Interviewer: The target is a bacterial cyclic nucleotide-binding domain: MSTTIEIFKYEKNVEYYAAGDTIFSAGDDGHYMYVIQDGEVEVLVDEKVLDSLGPGGVFGEMALIDKSPRTATVRARSDCRVVPIDEARFMNHVHRTPFFAIQVMRIMNERLRRRMVEAGAR

The starting binder is an 84-residue miniprotein: SLLEIIERMKRSGRKMIKIVAKILVGKEGGKVSEETKKKFFSLLDKAMETKDEDDREEAYNYFKENFGSYAHVFKALLEILKNV

Backbone model:
């Protein structure tokens, strides 16, 4: 079972994207991570879909964490609502509720393990 | 490439572990000596570099002995360390 983040399910500060919209592109400066409140997004590298994420899924965390450009393009697969989380909001949530960090880390780890399996020739 | 992405994901995971560890250390009140903090992060860095179970256990035990309250959270972070 994939780890999801549910604490933003009723969050009112959301961004709306229509199916087909690009949320961000590889190489962009990244100042937010996002939690999907509703709908689905696709994560693309070199125009190939690496992942599809639904409600409670997280994306954009790597640029926020390591202060580097976006590593992937993220596109809305359906109409979707996403919750933007900047560094200050992220740090505040981790400080108040360290379990939030565990949830994010589990998602990152699950994603890493999938990529390692896909690389499987190792 | 997929391999480059895996390496970037590993780097982000290691940075995240350090970010969270810094927050947890800070929650124990900033009265813990700088030497103790330096020793802990040295042990954490070693564990991340070697990925040796004994090094992870040493970092965990040092955290538990000196920073106490969030040892369970730190232990969960160390499980993730096995992959990054």
């Amino acid at each position: 079972m994939s780890t999801t983040i549910e604490i933003f399910k009723y969050e009112k500060n959301v961004e709306y994207y229509a199916a087909g919209d690009t949320i961000f592109s590889a190489g962009d400066d990244g100042h937010y991570m996002y939690v999907i409140q509703d709908g689905e997004v696709e994560v693309l590298v070199d125009e190939k879909v690496l992942d599809s994420l639904g409600p409670g899924g997280v994306f954009g965390e790597m640029a926020l964490i390591d202060k580097s450009p976006r590593t992937a393009t993220v596109r809305a697969r359906s109409d979707c609502r996403v919750v933007p989380i900047d560094e200050a909001r992220f740090m505040n949530h981790v400080h108040r509720t360290p379990f939030f960090a565990i949830q994010v880390m589990r998602i990152m780890n699950e994603r890493l393990r999938r990529r390692m399996v896909e690389a499987g020739a190792r | 490439s997929l391999l480059e992405i895996i390496e970037r994901m590993k780097r982000s995971g290691r940075k995240m572990i350090k970010i969270v560890a810094k927050i947890l250390v800070g929650k124990e009140g900033g009265k813990v000596s700088e030497e103790t903090k330096k020793k802990f992060f040295s042990l954490l860095d070693k564990a991340m570099e070697t990925k040796d179970e004994d090094d992870r256990e040493e970092a965990y035990n040092y955290f538990k002995e000196n920073f106490g309250s969030y040892a369970h959270v730190f232990k969960a972070l160390l499980e993730i360390l096995k992959n990054v």

How does it sit?

Designer: Its first helix lies along the target's M62, I65, M105 and L112, while its fourth covers target I102, M105 and N109. These structures and all the effects I describe come from prediction, and real binding may differ.

Interviewer: Binder L2 touches target R115, E118 and A119; R8 hydrogen-bonds to target S68; M16 contacts target I65, F90, A101, V104 and M105. With L2->M, R8->E and M16->L, does it attach better?

Designer: No, about as before, by prediction. The S68 bond goes, but L16 keeps I65, F90 and M105, which may suffice. The starting design remains the running best.

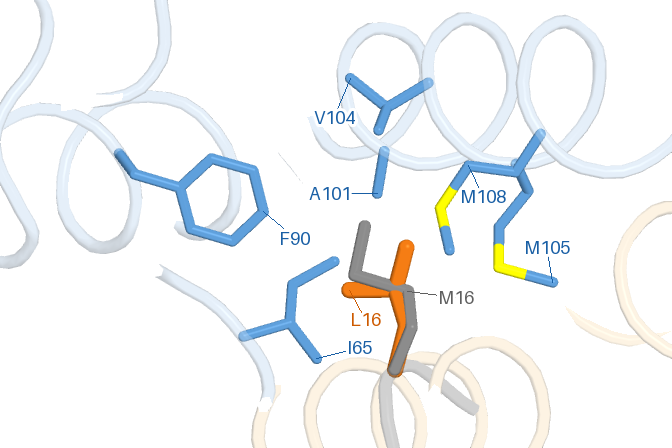
M16->L near target I65, F90 and M105, with the old side chain gray, the new orange and target residues blue. The close-ups each come from a single predicted structure, whose polar contacts are dashed; the text goes by what most predictions agree on, which may be fewer bonds.

Interviewer: Binder L3 grazes target A119. Would ordering L3->M give me a better binder?

Designer: No, a predicted equivalent. Methionine also just brushes A119, so the position seems peripheral.

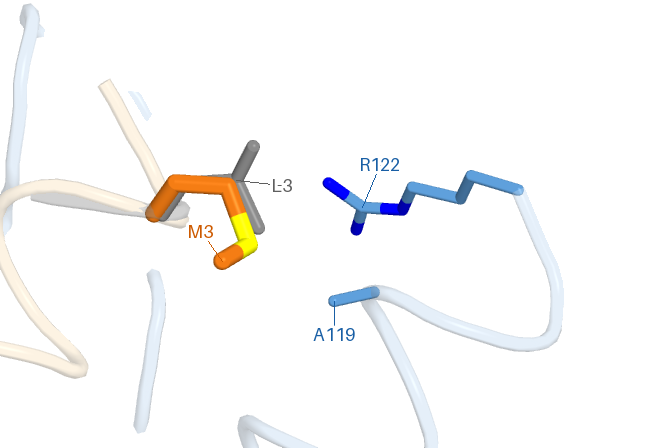
L3->M near target A119 and R122.

Interviewer: Binder S12 touches target M62 and hydrogen-bonds to D66. Imagine only S12->F: how would affinity compare?

Designer: Higher, in the model. The ring meets target E61, M62, I65 and M108, probably filling a largely hydrophobic space that outweighs the lost bond. This candidate becomes the running best.

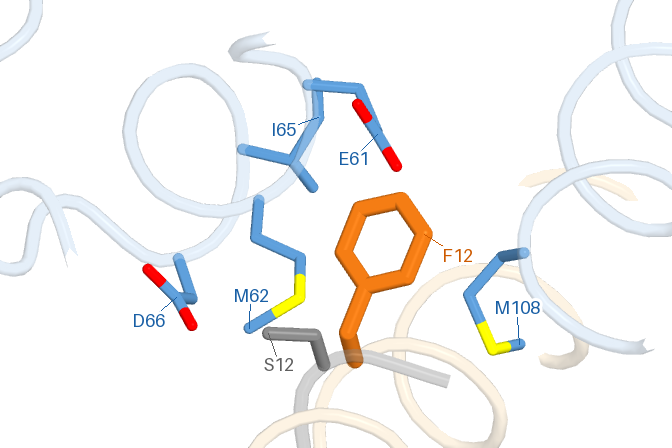
S12->F among target E61, M62, I65, D66 and M108.

Interviewer: Binder L77 rests on target I102 and M105. Summarise the consequence of L77->K.

Designer: Greatly reduced predicted binding. Lysine keeps M105 but loses I102, and a charge probably suits this oily patch poorly.

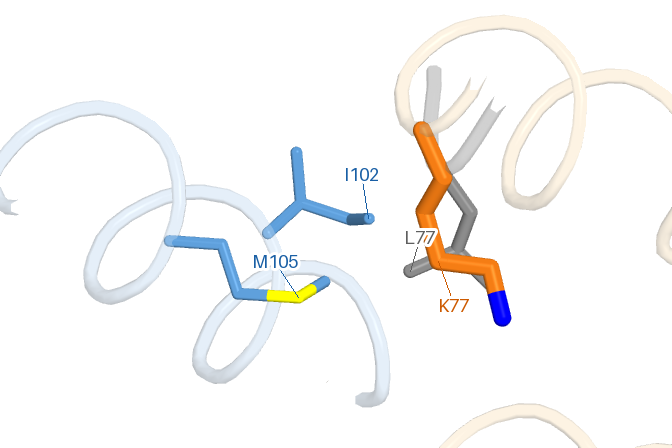
L77->K beside target I102 and M105.

Interviewer: Binder V73 also touches target I102. How does V73->M stack up against the running best?

Designer: Roughly level, as computed. Methionine reaches target P98 and F99 instead, apparently trading one nonpolar contact for another.

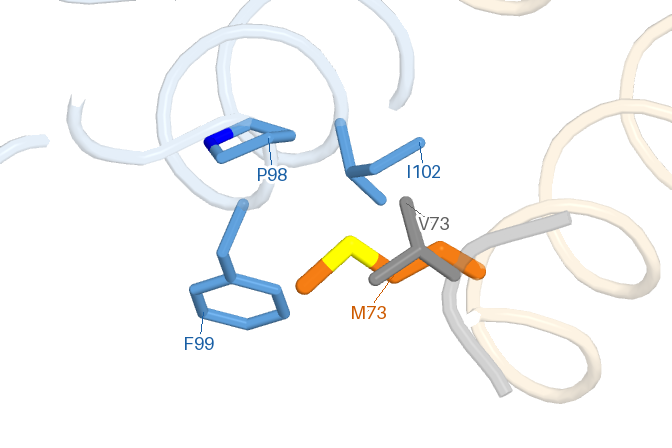
V73->M near target P98, F99 and I102.

Interviewer: Binder K15 bonds to target I65's backbone, A76 touches I102, and L77 spans I102 and M105. After K15->N, A76->L and L77->I, does it attach better?

Designer: No, it is predicted to attach less well. N15 bonds to target D66, L76 stays on I102, and I77 loses M105. That loss may matter, but the replacements cannot be separated.

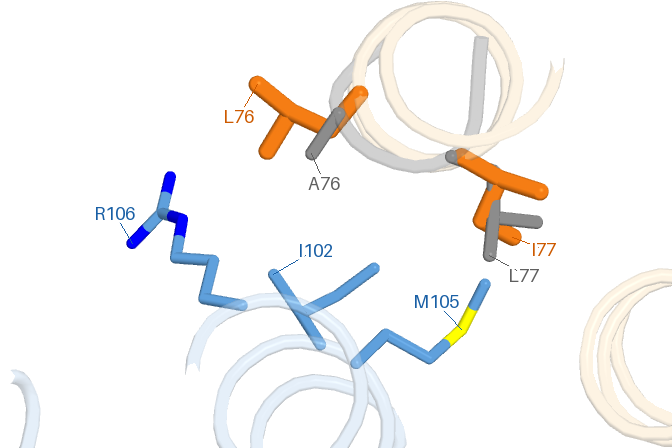
L77->I and A76->L near target I102, M105 and R106.

Interviewer: Binder R8 bonds to target D66, S68 and P69; M9 contacts target M62, M108, R111 and L112; G13 skims target M105 and M108. Is R8->K, M9->E and G13->L a better order?

Designer: No, the model rates it equivalent. K8 loses those bonds, E9 forms a salt bridge with target R115, and L13 settles against M105 and M108. Gains and losses may cancel.

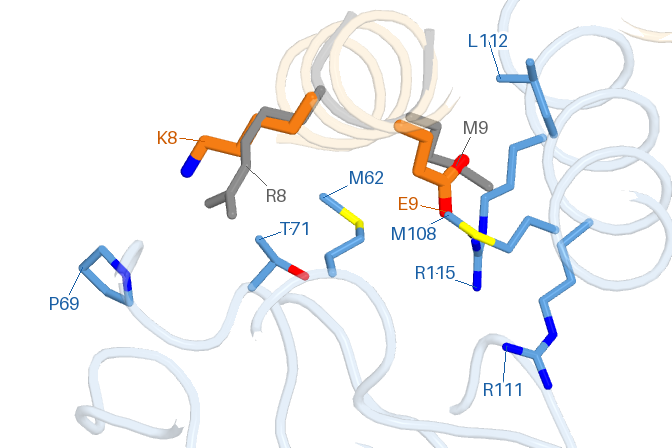
M9->E and R8->K near target M62, T71 and R115.

Interviewer: Imagine only L2->K, at the binder leucine touching target R115, E118 and A119. How would affinity compare?

Designer: It is expected to be comparable. Lysine makes no lasting contact, suggesting the leucine contributes little.

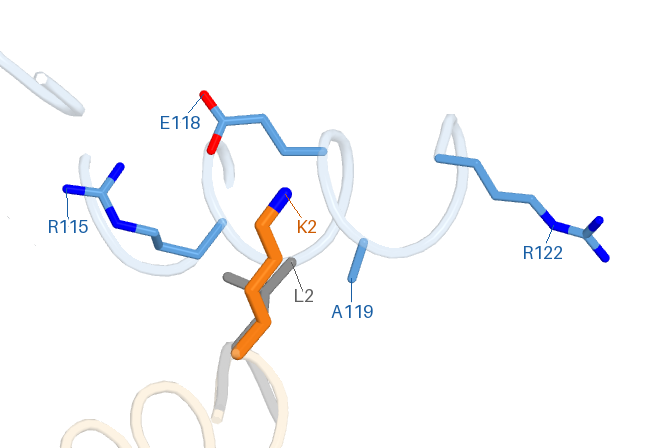
L2->K near target R115, E118 and A119.

Interviewer: Binder F12 sits against target E61, M62, I65 and M108, I17 against M105, and L77 against I102 and M105. What follows from F12->I, I17->L and L77->M?

Designer: Unaltered predicted binding. I12 keeps M62, I65 and M108, L17 loosens from M105, and M77 holds only M105. Staying hydrophobic may make these replacements tolerable.

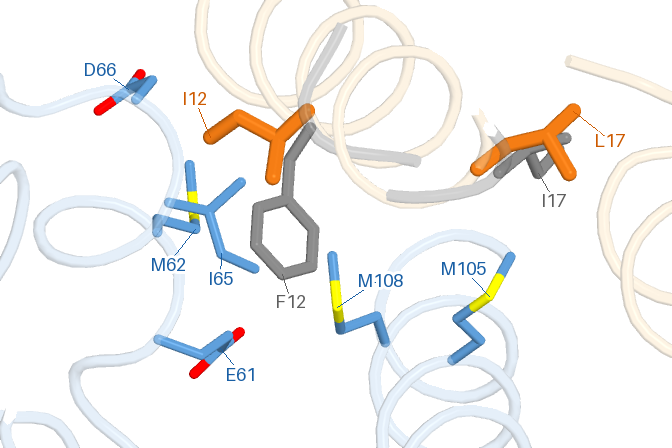
F12->I and I17->L near target M62, I65, M105 and M108.

Interviewer: How does M9->E alone stack up, given that binder M9 touches target M62, M108, R111 and L112?

Designer: Behind the running best, by prediction. Glutamate pairs with target R115 but loses M108 and R111, and binder R8 loses its salt bridge to target D66. The new pairing seemingly cannot repay that; earlier, accompanying replacements may have compensated.

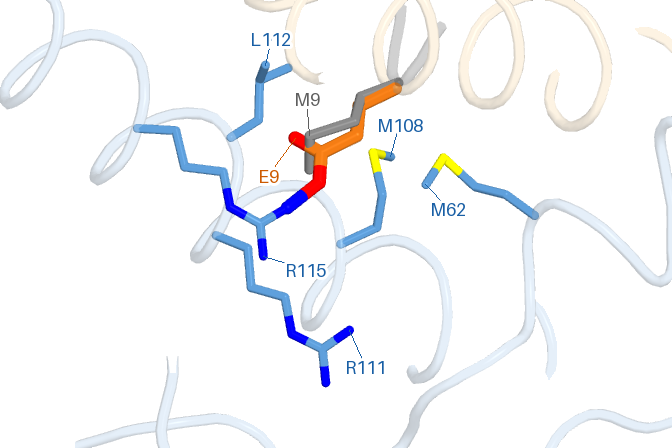
M9->E among target M62, M108, R111, L112 and R115.

Interviewer: Besides M9's contacts, binder K10 touches target L112 and M116, while K27 touches target P98 and bonds to H95's backbone. Does it attach better with M9->L, K10->F and K27->S?

Designer: No, far less well in the model. L9 and F10 keep the same partners, but S27 lets go, and binder N83 loses its bond to target N109. Those lost anchors are plausible causes, though no replacement is isolated.

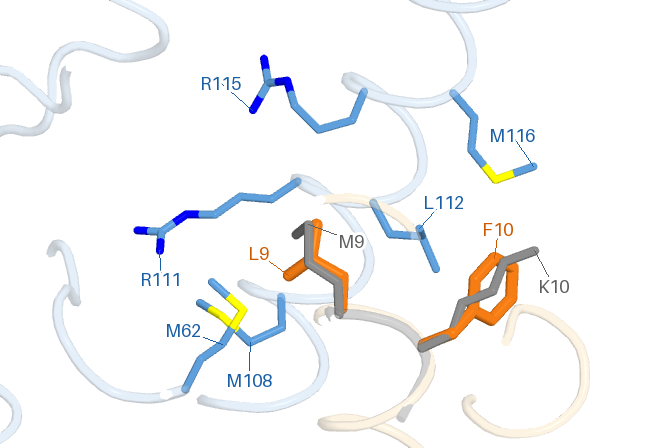
M9->L and K10->F near target M62, M108, L112 and M116.

Interviewer: Binder G13 skims target M105 and M108, I23 touches target V94 and H95, and N83 bonds to target N109. Would ordering G13->L, I23->V and N83->D give me a better binder?

Designer: Yes, a better one is predicted. L13 fills in against M105, M108 and N109; V23 keeps only H95; D83 retains the N109 bond and adds a salt bridge to target R113. Added packing and complementary charge could both help, though neither is tested alone. This is the new running best.

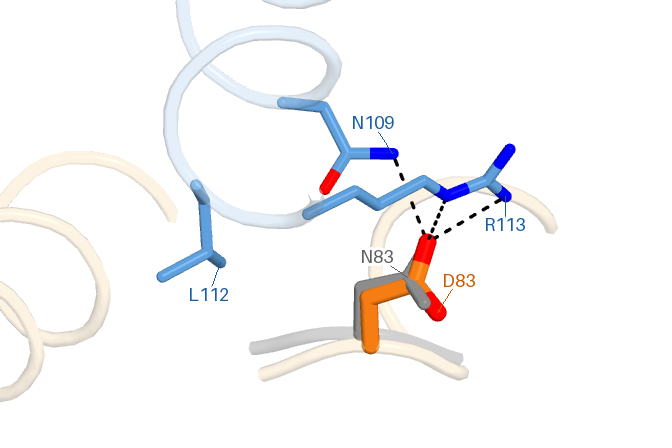
N83->D near target N109, L112 and R113.

Interviewer: Binder I5 leans on target V45. Picture just I5->N: where would affinity land?

Designer: Roughly unchanged, as modelled. Asparagine keeps V45 and bonds to target T71 and R115, perhaps merely replacing bonds to water.

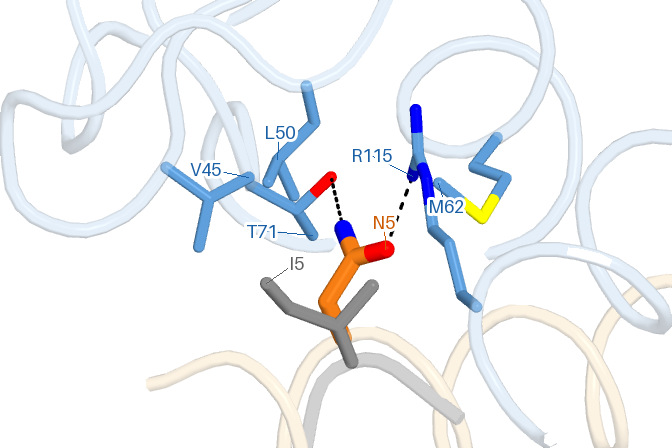
I5->N near target V45, T71 and R115.

Interviewer: Binder L2 still touches target R115, E118 and A119. Summarise the effect of L2->E.

Designer: Predicted binding is unaltered. Glutamate swaps those contacts for a salt bridge with target R122, again suggesting a tolerant edge.

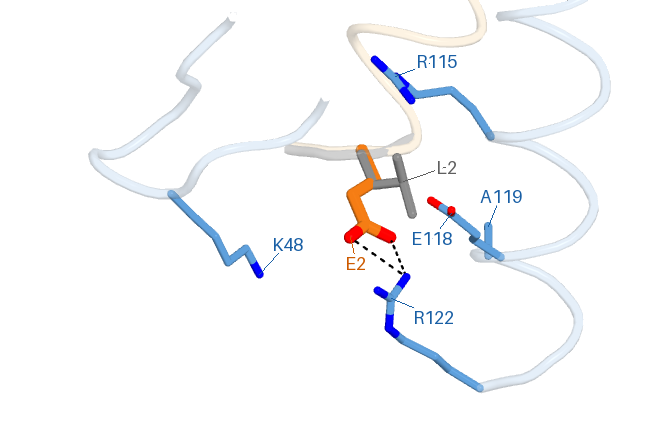
L2->E near target R115, E118, A119 and R122.

Interviewer: How does L77->R compare, replacing the binder leucine on target I102 and M105?

Designer: Far behind in the prediction. Arginine keeps both and bonds to I102's backbone, but approaches the positive target R106. As with lysine, charge on this hydrophobic patch is the likely problem, perhaps compounded by repulsion.

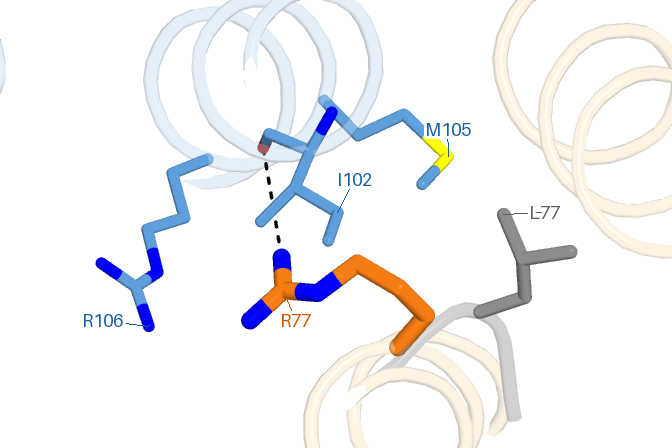
L77->R beside target I102, M105 and R106.

Interviewer: Binder L24 rests on target P98. After L24->R, does it attach better?

Designer: No, it is expected to attach much less well. Arginine only grazes target V94, H95 and P98, and binder K27 also loses P98. Nonpolar cover for that proline seems important.

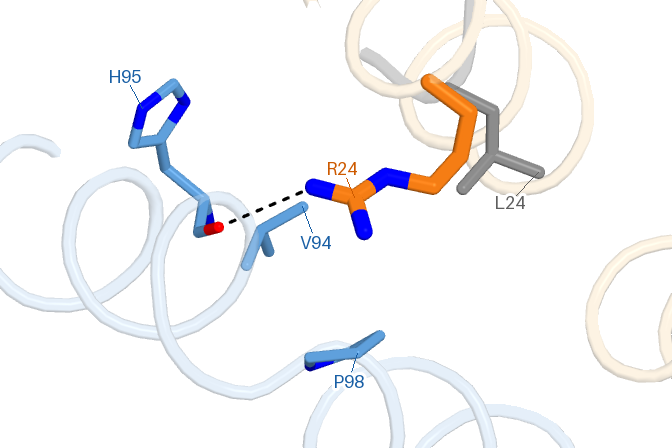
L24->R near target V94, H95 and P98.

Interviewer: Binder R8 bonds to target S68 and P69's backbone, and touches T71. Would R8->N be a better order?

Designer: No, it is computed to be equivalent. Asparagine just brushes target M62 and T71, so those bonds appear dispensable.

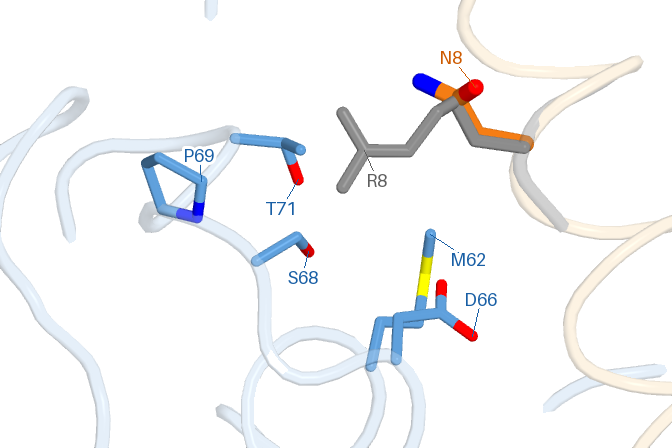
R8->N near target M62, S68, P69 and T71.

Interviewer: Which design is best overall?

Designer: The one carrying S12->F, G13->L, I23->V and N83->D, predicted to bind far better than the start: SLLEIIERMKRFLRKMIKIVAKVLVGKEGGKVSEETKKKFFSLLDKAMETKDEDDREEAYNYFKENFGSYAHVFKALLEILKDV

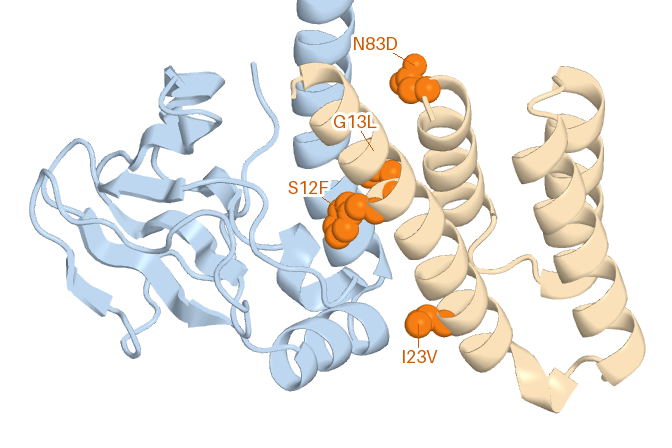
The final complex, with the target pale blue, the binder pale orange and side chains differing from the start as orange spheres.

Interviewer: What does this target want from a binder?

Designer: The predictions favor a hydrophobic core: phenylalanine at binder 12 against target M62, I65 and M108, methionine at 9, and leucine at 24 and 77 covering target P98, I102 and M105. They also favor leucine at 13 and aspartate at 83, facing target R113, though that evidence comes from a combined candidate. K27's backbone bond to target H95 may be worth keeping. Binder positions 2, 3, 5, 8 and 73 tolerate the replacements tried. The predictions argue against positive charge at 24 or 77, and against trading M9's packing for a salt bridge.